# Side-chain replacements in a minibinder against YobS

The target was YobS, an uncharacterized helix-turn-helix transcriptional regulator from Bacillus subtilis. The site considered here combined helical surfaces with neighbouring loops.

Target sequence: MSPRIGLTQKMIVDAAAEIADQEGVNGVSLAALSKKMNVRPPSLYNHINGLQAIRAELAVRGLTKLFDQMADSVTERKGDSAMLSLAHAYVDFAIENPGYYEAALLKVHDKRTEIVSDQIVCLVTKLLIENGYASEKTAIHATRGLRSLLHGFTVLIAKEAFEREEDILESLSFSIRTFLSGLLINNKNIM

Starting sequence of the 65-residue minibinder: LDFDPQEVHQAISDFFRDNMPAFNKAMDESEEAERAFAEFLPRVEALEEVLYDLDLELDPDYYYW

This is the structural model for those sequences.
Amino acid sequence: MSPRIGLTQKMIVDAAAEIADQEGVNGVSLAALSKKMNVRPPSLYNHINGLQAIRAELAVRGLTKLFDQMADSVTERKGDSAMLSLAHAYVDFAIENPGYYEAALLKVHDKRTEIVSDQIVCLVTKLLIENGYASEKTAIHATRGLRSLLHGFTVLIAKEAFEREEDILESLSFSIRTFLSGLLINNKNIM
Amino acid sequence: LDFDPQEVHQAISDFFRDNMPAFNKAMDESEEAERAFAEFLPRVEALEEVLYDLDLELDPDYYYW
């Protein structure tokens, strides 16, 4: 077969994402990548600075994809509808992209992850404040609560831990509505 | 710590990048060199994993959200 036009960082990170989806982020190694891409391991260093840089690129891509799906889900929506749509988009992303989702949770030494993380926080806190669920004083706490619920559902779904016949997505919606109702009560009492 | 894990990560990367032609040539010309490099690479990865864990302990704010 013809040689490829050239090894690129995108190709390396794409291959890493495939390994992460199959084996988890810890399955991503220079040995696994070089074998998958049919290159000598030192050749990867021409394009990316080792395993830490690969993990950082996965984290940036995972966070960016998550943000884009969350932002798209709330376009032209308000109130409970926006928050439910955002919650389902989060869980759908995480289930459909387990490697990128795991990578999005990595703590990495890369300022780009801080930028995208700020975008996600701003999206959620703005929605919570604008729709009466939180104030500037409480929005971070409310965001943490919401994320914890979404992460919990994601992990349990991925592990097939919800074995009873009740519809899992209905349970997700129920939990989000209950959380939002509690936020409204708390926000009115503070004010 | 008396050292910066990120500086060691960069030194490892520079080492491989700056010597890539010589390493690839050695592996292409010698099965013994190829085998030695295959045994070497996992140890480099183990070191980078330790450095990654240390880097996270030194700056817990890397993941913001």
């Amino acid at each position: 077969m013809s040689p490829r036009i050239g090894l690129t960082q995108k190709m390396i990170v794409d291959a890493a994402a495939e390994i992460a989806d199959q084996e988890g982020v810890n399955g991503v190694s220079l040995a696994a990548l070089s074998k998958k891409m049919n290159v000598r391991p030192p050749s990867l260093y021409n394009h990316i600075n080792g395993l830490q840089a690969i993990r950082a690129e996965l984290a940036v891509r995972g966070l960016t994809k998550l943000f884009d799906q969350m932002a798209d889900s709330v376009t032209e929506r308000k109130g409970d509808s926006a928050m439910l749509s955002l919650a389902h988009a989060y869980v759908d992303f995480a289930i459909e992209n387990p490697g990128y989702y795991e990578a999005a949770l990595l703590k990495v030494h890369d300022k780009r992850t801080e930028i995208v993380s700020d975008q996600i926080v701003c999206l959620v806190t703005k929605l919570l404040i604008e729709n009466g669920y939180a104030s500037e004083k409480t929005a971070i706490h409310a965001t943490r609560g919401l994320r914890s619920l979404l992460h919990g559902f994601t992990v349990l779904i991925a592990k097939e831990a919800f074995e009873r016949e009740e519809d899992i997505l209905e349970s997700l919606s129920f939990s989000i509505r209950t959380f939002l109702s509690g936020l409204l009560i708390n926000n009115k009492n503070i004010m | 710590l008396d050292f910066d894990p990120q500086e060691v990560h960069q030194a490892i990367s520079d080492f491989f990048r700056d010597n890539m032609p010589a390493f690839n040539k050695a592996m292409d010309e010698s099965e013994e060199a190829e085998r030695a490099f295959a045994e070497f690479l996992p140890r480099v990865e183990a070191l980078e994993e330790v450095l990654y864990d240390l880097d996270l302990e030194l700056d817990p704010d890397y993941y913001y959200w």

The site included target P41, P42, Y45 and Q52 in helices, a loop from target L106 to D110, and a helical stretch from target T113 to V121. Below, target residues are always labelled as such; all others belong to the binder.

All structures were computed, and each outcome was inferred from a model's assessment of the interface rather than measured. Each candidate was made from, and compared with, the best design so far, called the reference. The first reference was the starting design, which could not be placed on the target with confidence.

## Candidate 1: F16->G

F16->G, in the first helix, was predicted to impair binding and was dropped. Neither version had a reliable placement, so contacts could not explain the result. Glycine's flexibility may have destabilized the helix.

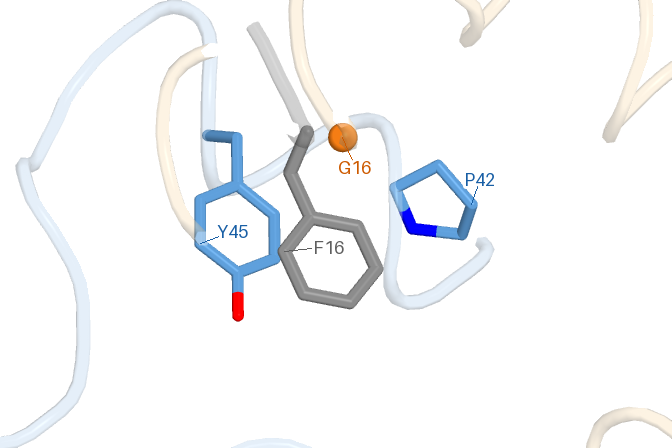
F16->G near target P42 and Y45, with the old side chain in gray, the new residue in orange and target residues in blue. Dashes in these pictures mark polar contacts in a single prediction; the text goes by what most predictions agree on, which may be fewer bonds.

## Candidate 2: Y52->D

Expected affinity was about the same after Y52->D. Exchanging an aromatic ring for a short acidic group in the second helix left the binder's position uncertain, and the reference stood.

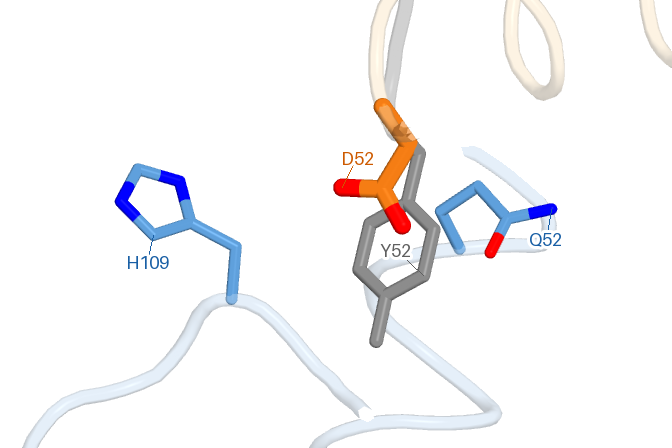
Y52->D near target Q52 and H109, with the old binder superimposed on the new pose.

## Candidate 3: F23->A

F23->A made little difference to predicted binding and was not kept. The alanine, in the first helix, rested against target P42, but the reference offered no dependable contacts for comparison.

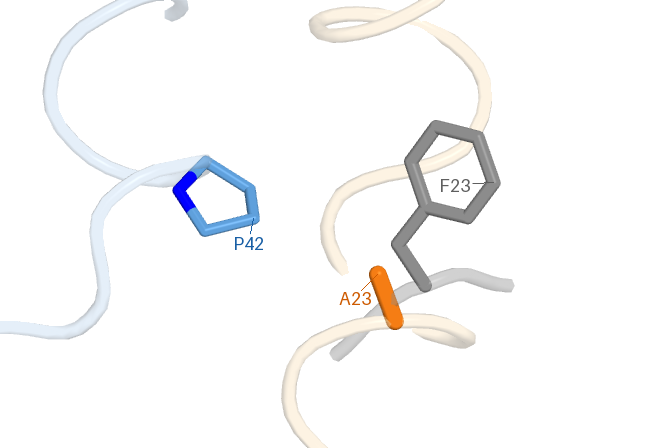
F23->A beside target P42.

## Candidate 4: Y64->T

With Y64->T, predicted binding neither improved nor declined appreciably. A smaller hydroxyl-bearing side chain in the terminal loop did not settle where the binder sat, and tyrosine stayed.

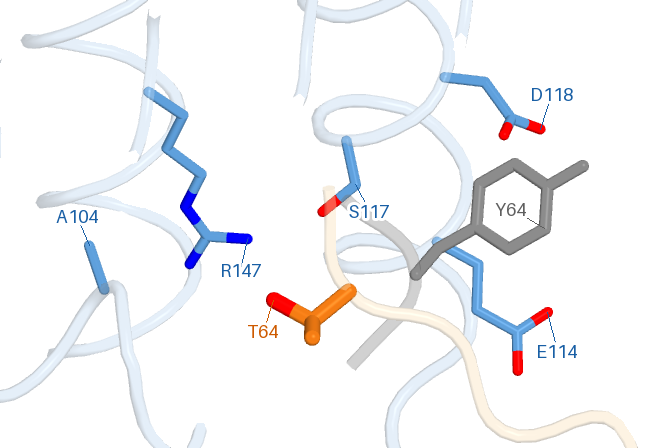
Y64->T with target A104, E114, S117, D118 and R147.

## Candidate 5: Q6->I and A36->L

Together, Q6->I and A36->L were expected to leave affinity much as it was. They added a larger hydrophobic group to each helix without yielding a well-defined complex. Neither was carried forward.

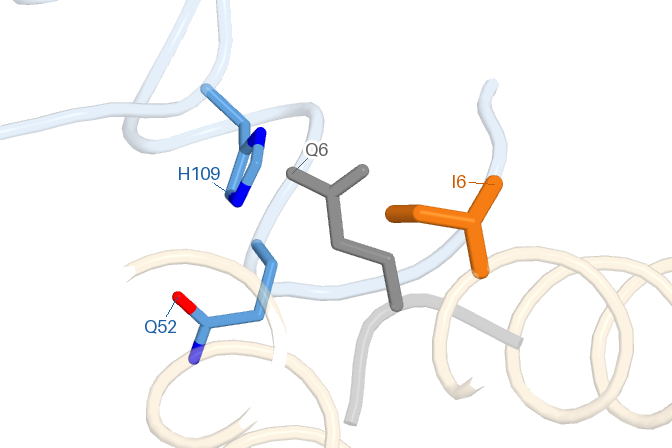
Q6->I near target Q52 and H109.

## Candidate 6: Q6->T

Q6->T had no clear effect on predicted binding. The shorter polar side chain left the placement unresolved, and the starting design remained the reference.

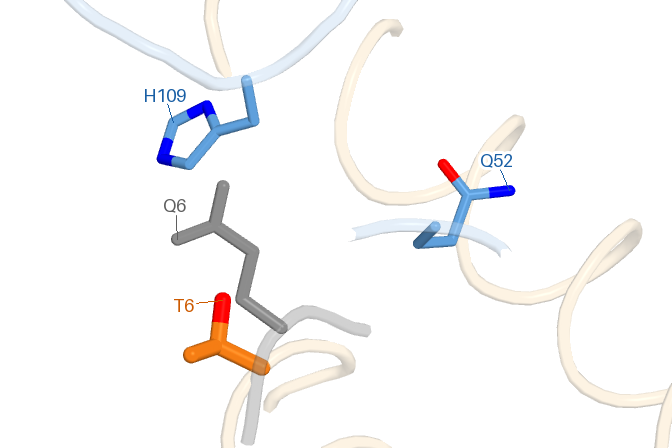
Q6->T near target Q52 and H109.

## Candidate 7: H9->R and M20->A

The pair H9->R and M20->A was predicted to improve binding greatly, and this candidate became the reference. Both replacements lay in the first helix. The binder now took a defined position, with A20 against target P42, while R9 had no consistent partner.

A methyl group may have let the helix approach the rigid proline ring where the longer methionine could not. Because the replacements came together, however, neither could be given the credit alone.

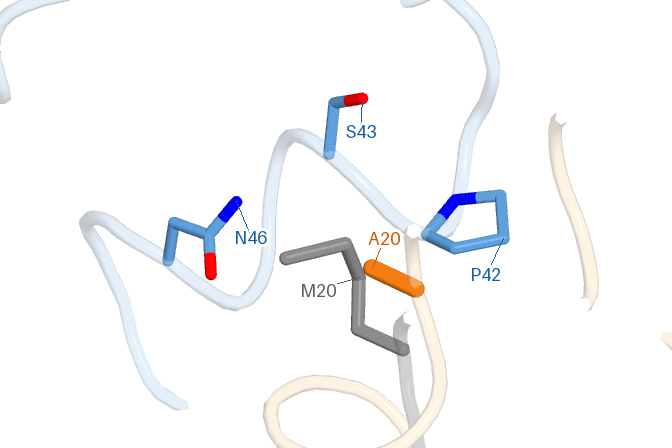
M20->A with target P42, S43 and N46.

## Candidate 8: D55->Y

D55->Y, in the second helix, was expected to reduce affinity and was set aside. Aspartate had formed a hydrogen bond with target H109, whereas tyrosine only lay against it. Elsewhere, S13 lost its hydrogen bond to target N49, E45 its packing with target L51, and Y52 its packing with target V108. These scattered losses suggested that the bulky ring had shifted the binder.

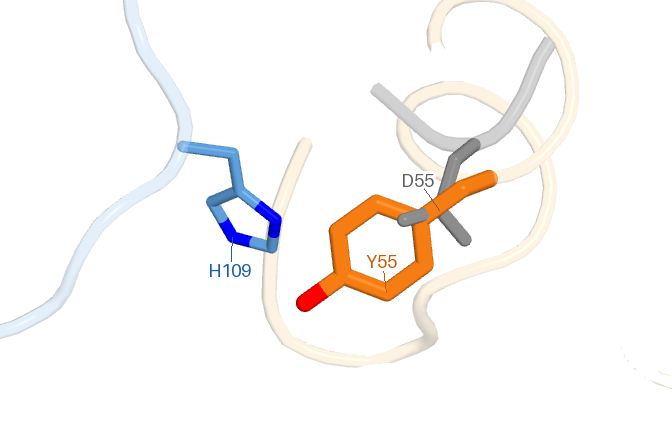
D55->Y beside target H109.

## Candidate 9: D55->A

Predicted binding held steady with D55->A, so the reference was unchanged. Alanine gave up the hydrogen bond to target H109 and only grazed that residue, but Q6 now packed against the same histidine and hydrogen-bonded to it, perhaps in compensation. The S13 hydrogen bond moved to the backbone of target N49. The aspartate thus appeared dispensable.

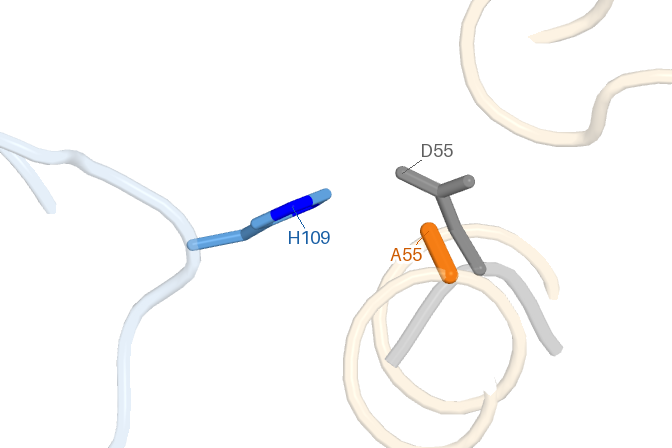
D55->A beside target H109.

## Candidate 10: Y52->T

Y52->T was expected to enhance affinity and was carried into the new reference. Tyrosine had touched target Q52, V108 and H109, with a hydrogen bond to the histidine's backbone. Threonine kept only the contact with target Q52, and D55 also lost its hydrogen bond to target H109.

In exchange, E48 hydrogen-bonded to the backbone of target L51, and L56 reached target K107. The smaller residue plausibly let the second helix settle more favorably. A side chain can make many contacts of its own and still hinder its neighbours.

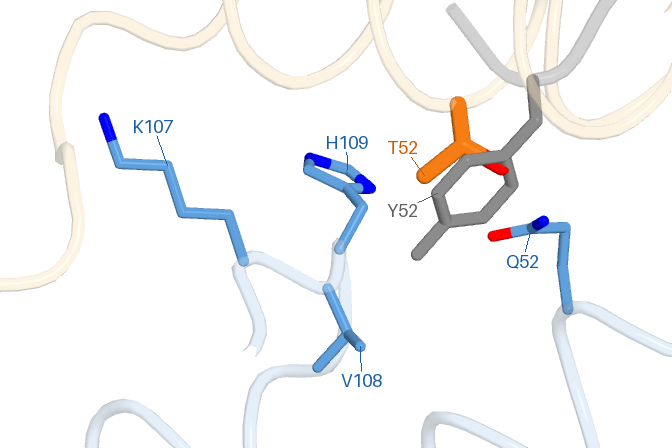
Y52->T with target Q52, K107, V108 and H109.

## Candidate 11: L56->V

L56->V left expected affinity essentially unchanged and was not adopted. Like leucine, valine packed from the second helix against target K107 and H109. T52 gained contact with target V108, and Y62 and the D55 backbone gained hydrogen bonds to target H109, while L41 parted from target A31. Either aliphatic side chain seemed adequate.

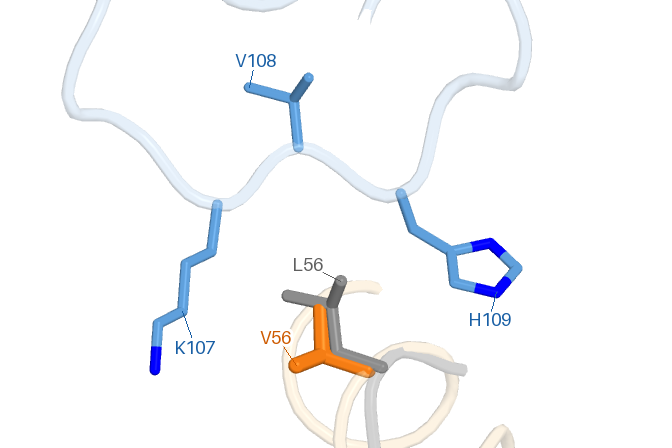
L56->V with target K107, V108 and H109.

## Candidate 12: F37->Y

No appreciable change in binding was predicted for F37->Y, and phenylalanine stayed. Both rings reached from the second helix to target P41 and P42, consistent with the favorable packing of aromatic faces on proline. Contacts gained by N24 and Y64 came with losses at Q10, S13 and R17, and the added hydroxyl brought no evident benefit.

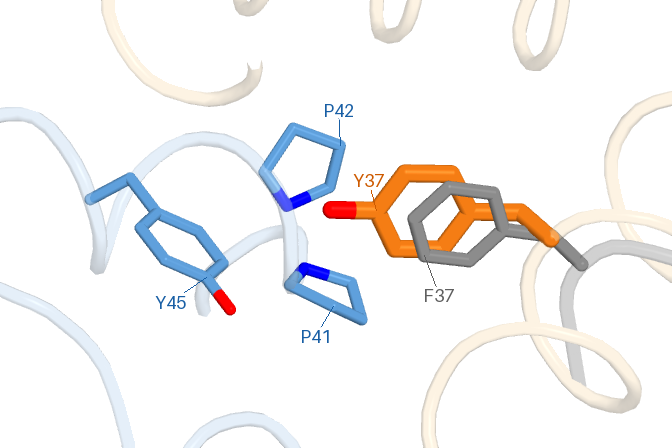
F37->Y with target P41, P42 and Y45.

## Candidate 13: R9->S

R9->S was predicted to be roughly neutral for binding and was not retained. Neither residue engaged the target consistently. D55, L56 and Y64 gained contacts at target V108 or H109, while E48 lost its bond to the backbone of target L51.

Arginine itself therefore seemed unnecessary. This pointed toward M20->A as the source of the gain in candidate 7, although removing the histidine might also have mattered.

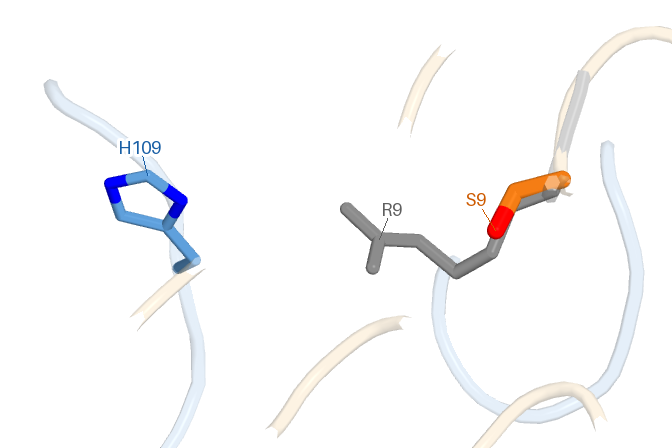
R9->S near target H109.

## Candidate 14: T52->N and L56->I

Combining T52->N with L56->I gave about the same expected affinity, and neither was kept. Asparagine still touched target Q52 and added hydrogen bonds to the backbone of target K107 and H109. Isoleucine preserved leucine's contacts and also reached target V108. In the terminal loop, Y64 met target L106 while Y63 left target E114. The added contacts did not amount to a predicted advantage.

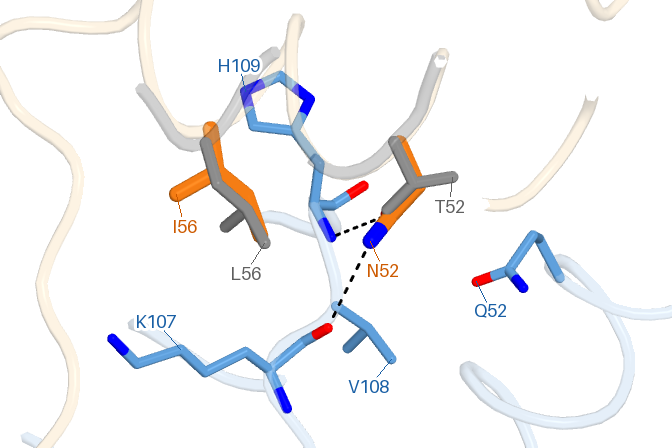
L56->I and T52->N with target Q52, K107, V108 and H109.

## Candidate 15: T52->N

On its own, T52->N scarcely altered predicted binding, so threonine remained. The contact with target Q52 and both backbone hydrogen bonds appeared again; E45 also met target S29, and R17 lost target N46. Polar groups must give up bonds to water before pairing at an interface, which may explain why the new hydrogen bonds yielded so little.

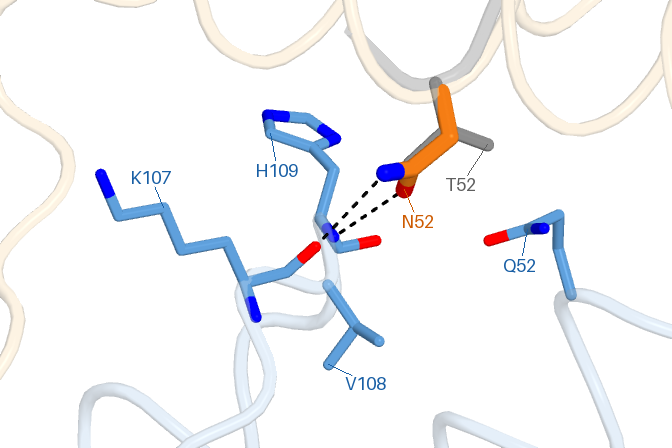
T52->N with target Q52, K107, V108 and H109.

## Candidate 16: S13->Y and L41->Q

S13->Y with L41->Q was predicted to impair binding, and both were discarded. In the first helix, serine had fitted against target Y45 and N49, hydrogen-bonding to the latter's backbone. Tyrosine also reached target I48, and bonded instead to the backbone of target Y45 and the side chain of target N49. In the second helix, leucine had covered target L30, A31 and P41; glutamine kept only target L30 and hydrogen-bonded to target Y45.

Q10, R17 and E48 lost contacts, while D28, E34 and Y64 gained others. Crowding at position 13, poorer hydrophobic packing at position 41, or both could have been responsible.

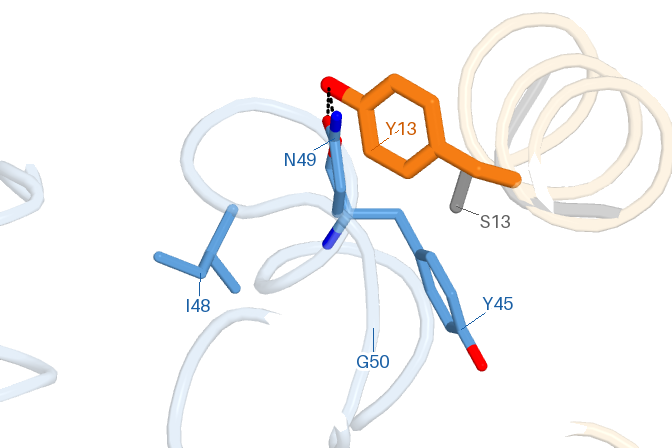
S13->Y with target Y45, I48, N49 and G50.

## Candidate 17: D55->A

Made in the reference carrying T52, D55->A was expected to enhance affinity slightly and was kept. Both side chains packed against target H109. Q6 gained packing and a hydrogen bond there, and R9 met target Q52, while E48 lost its hydrogen bonds to target Y45 and L51.

The same replacement had been neutral in candidate 9, when the aspartate still hydrogen-bonded to target H109. With that bond already gone, removing the charge may have cost less.

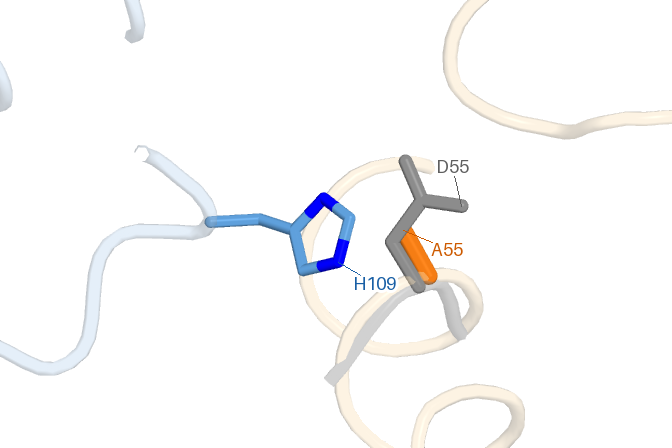
D55->A beside target H109.

## What the predictions favored

Candidate 17 was the best design overall, carrying H9->R, M20->A, Y52->T and D55->A. Its predicted binding was far better than that of the start, although the interface was modelled with only moderate confidence.

Final sequence: LDFDPQEVRQAISDFFRDNAPAFNKAMDESEEAERAFAEFLPRVEALEEVLTDLALELDPDYYYW

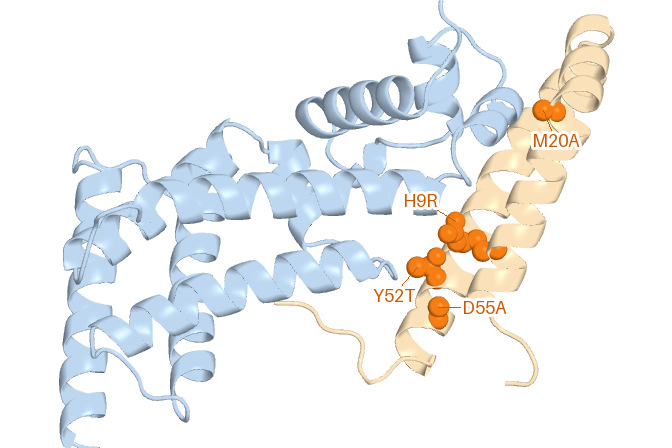
The whole final complex, with the target in pale blue, the binder in pale orange and side chains that differ from the start as orange spheres.

Around target P41, P42 and Y45, the predictions favored nonpolar packing: a small A20, aromatic rings at positions 16 and 37, and F23, M27 and L41 alongside. Polar contacts bordered this patch, with Q10 and S13 hydrogen-bonding to target N49, and D28 and E34 forming salt bridges with target R40. The aromatic tail, Y62 to W65, lay across the target L106 to D110 loop and the following helix. Many of these roles rested on the modelled structure alone.

Near target Q52 and H109, the predictions favored modest side chains: threonine or asparagine at position 52, alanine by a small margin at 55, and a branched aliphatic residue at 56. They disfavored tyrosine at 52 or 55, glycine at 16, and the combination of tyrosine at 13 with glutamine at 41. Across these variants, a side chain of suitable size appeared to matter more than an extra hydrogen bond.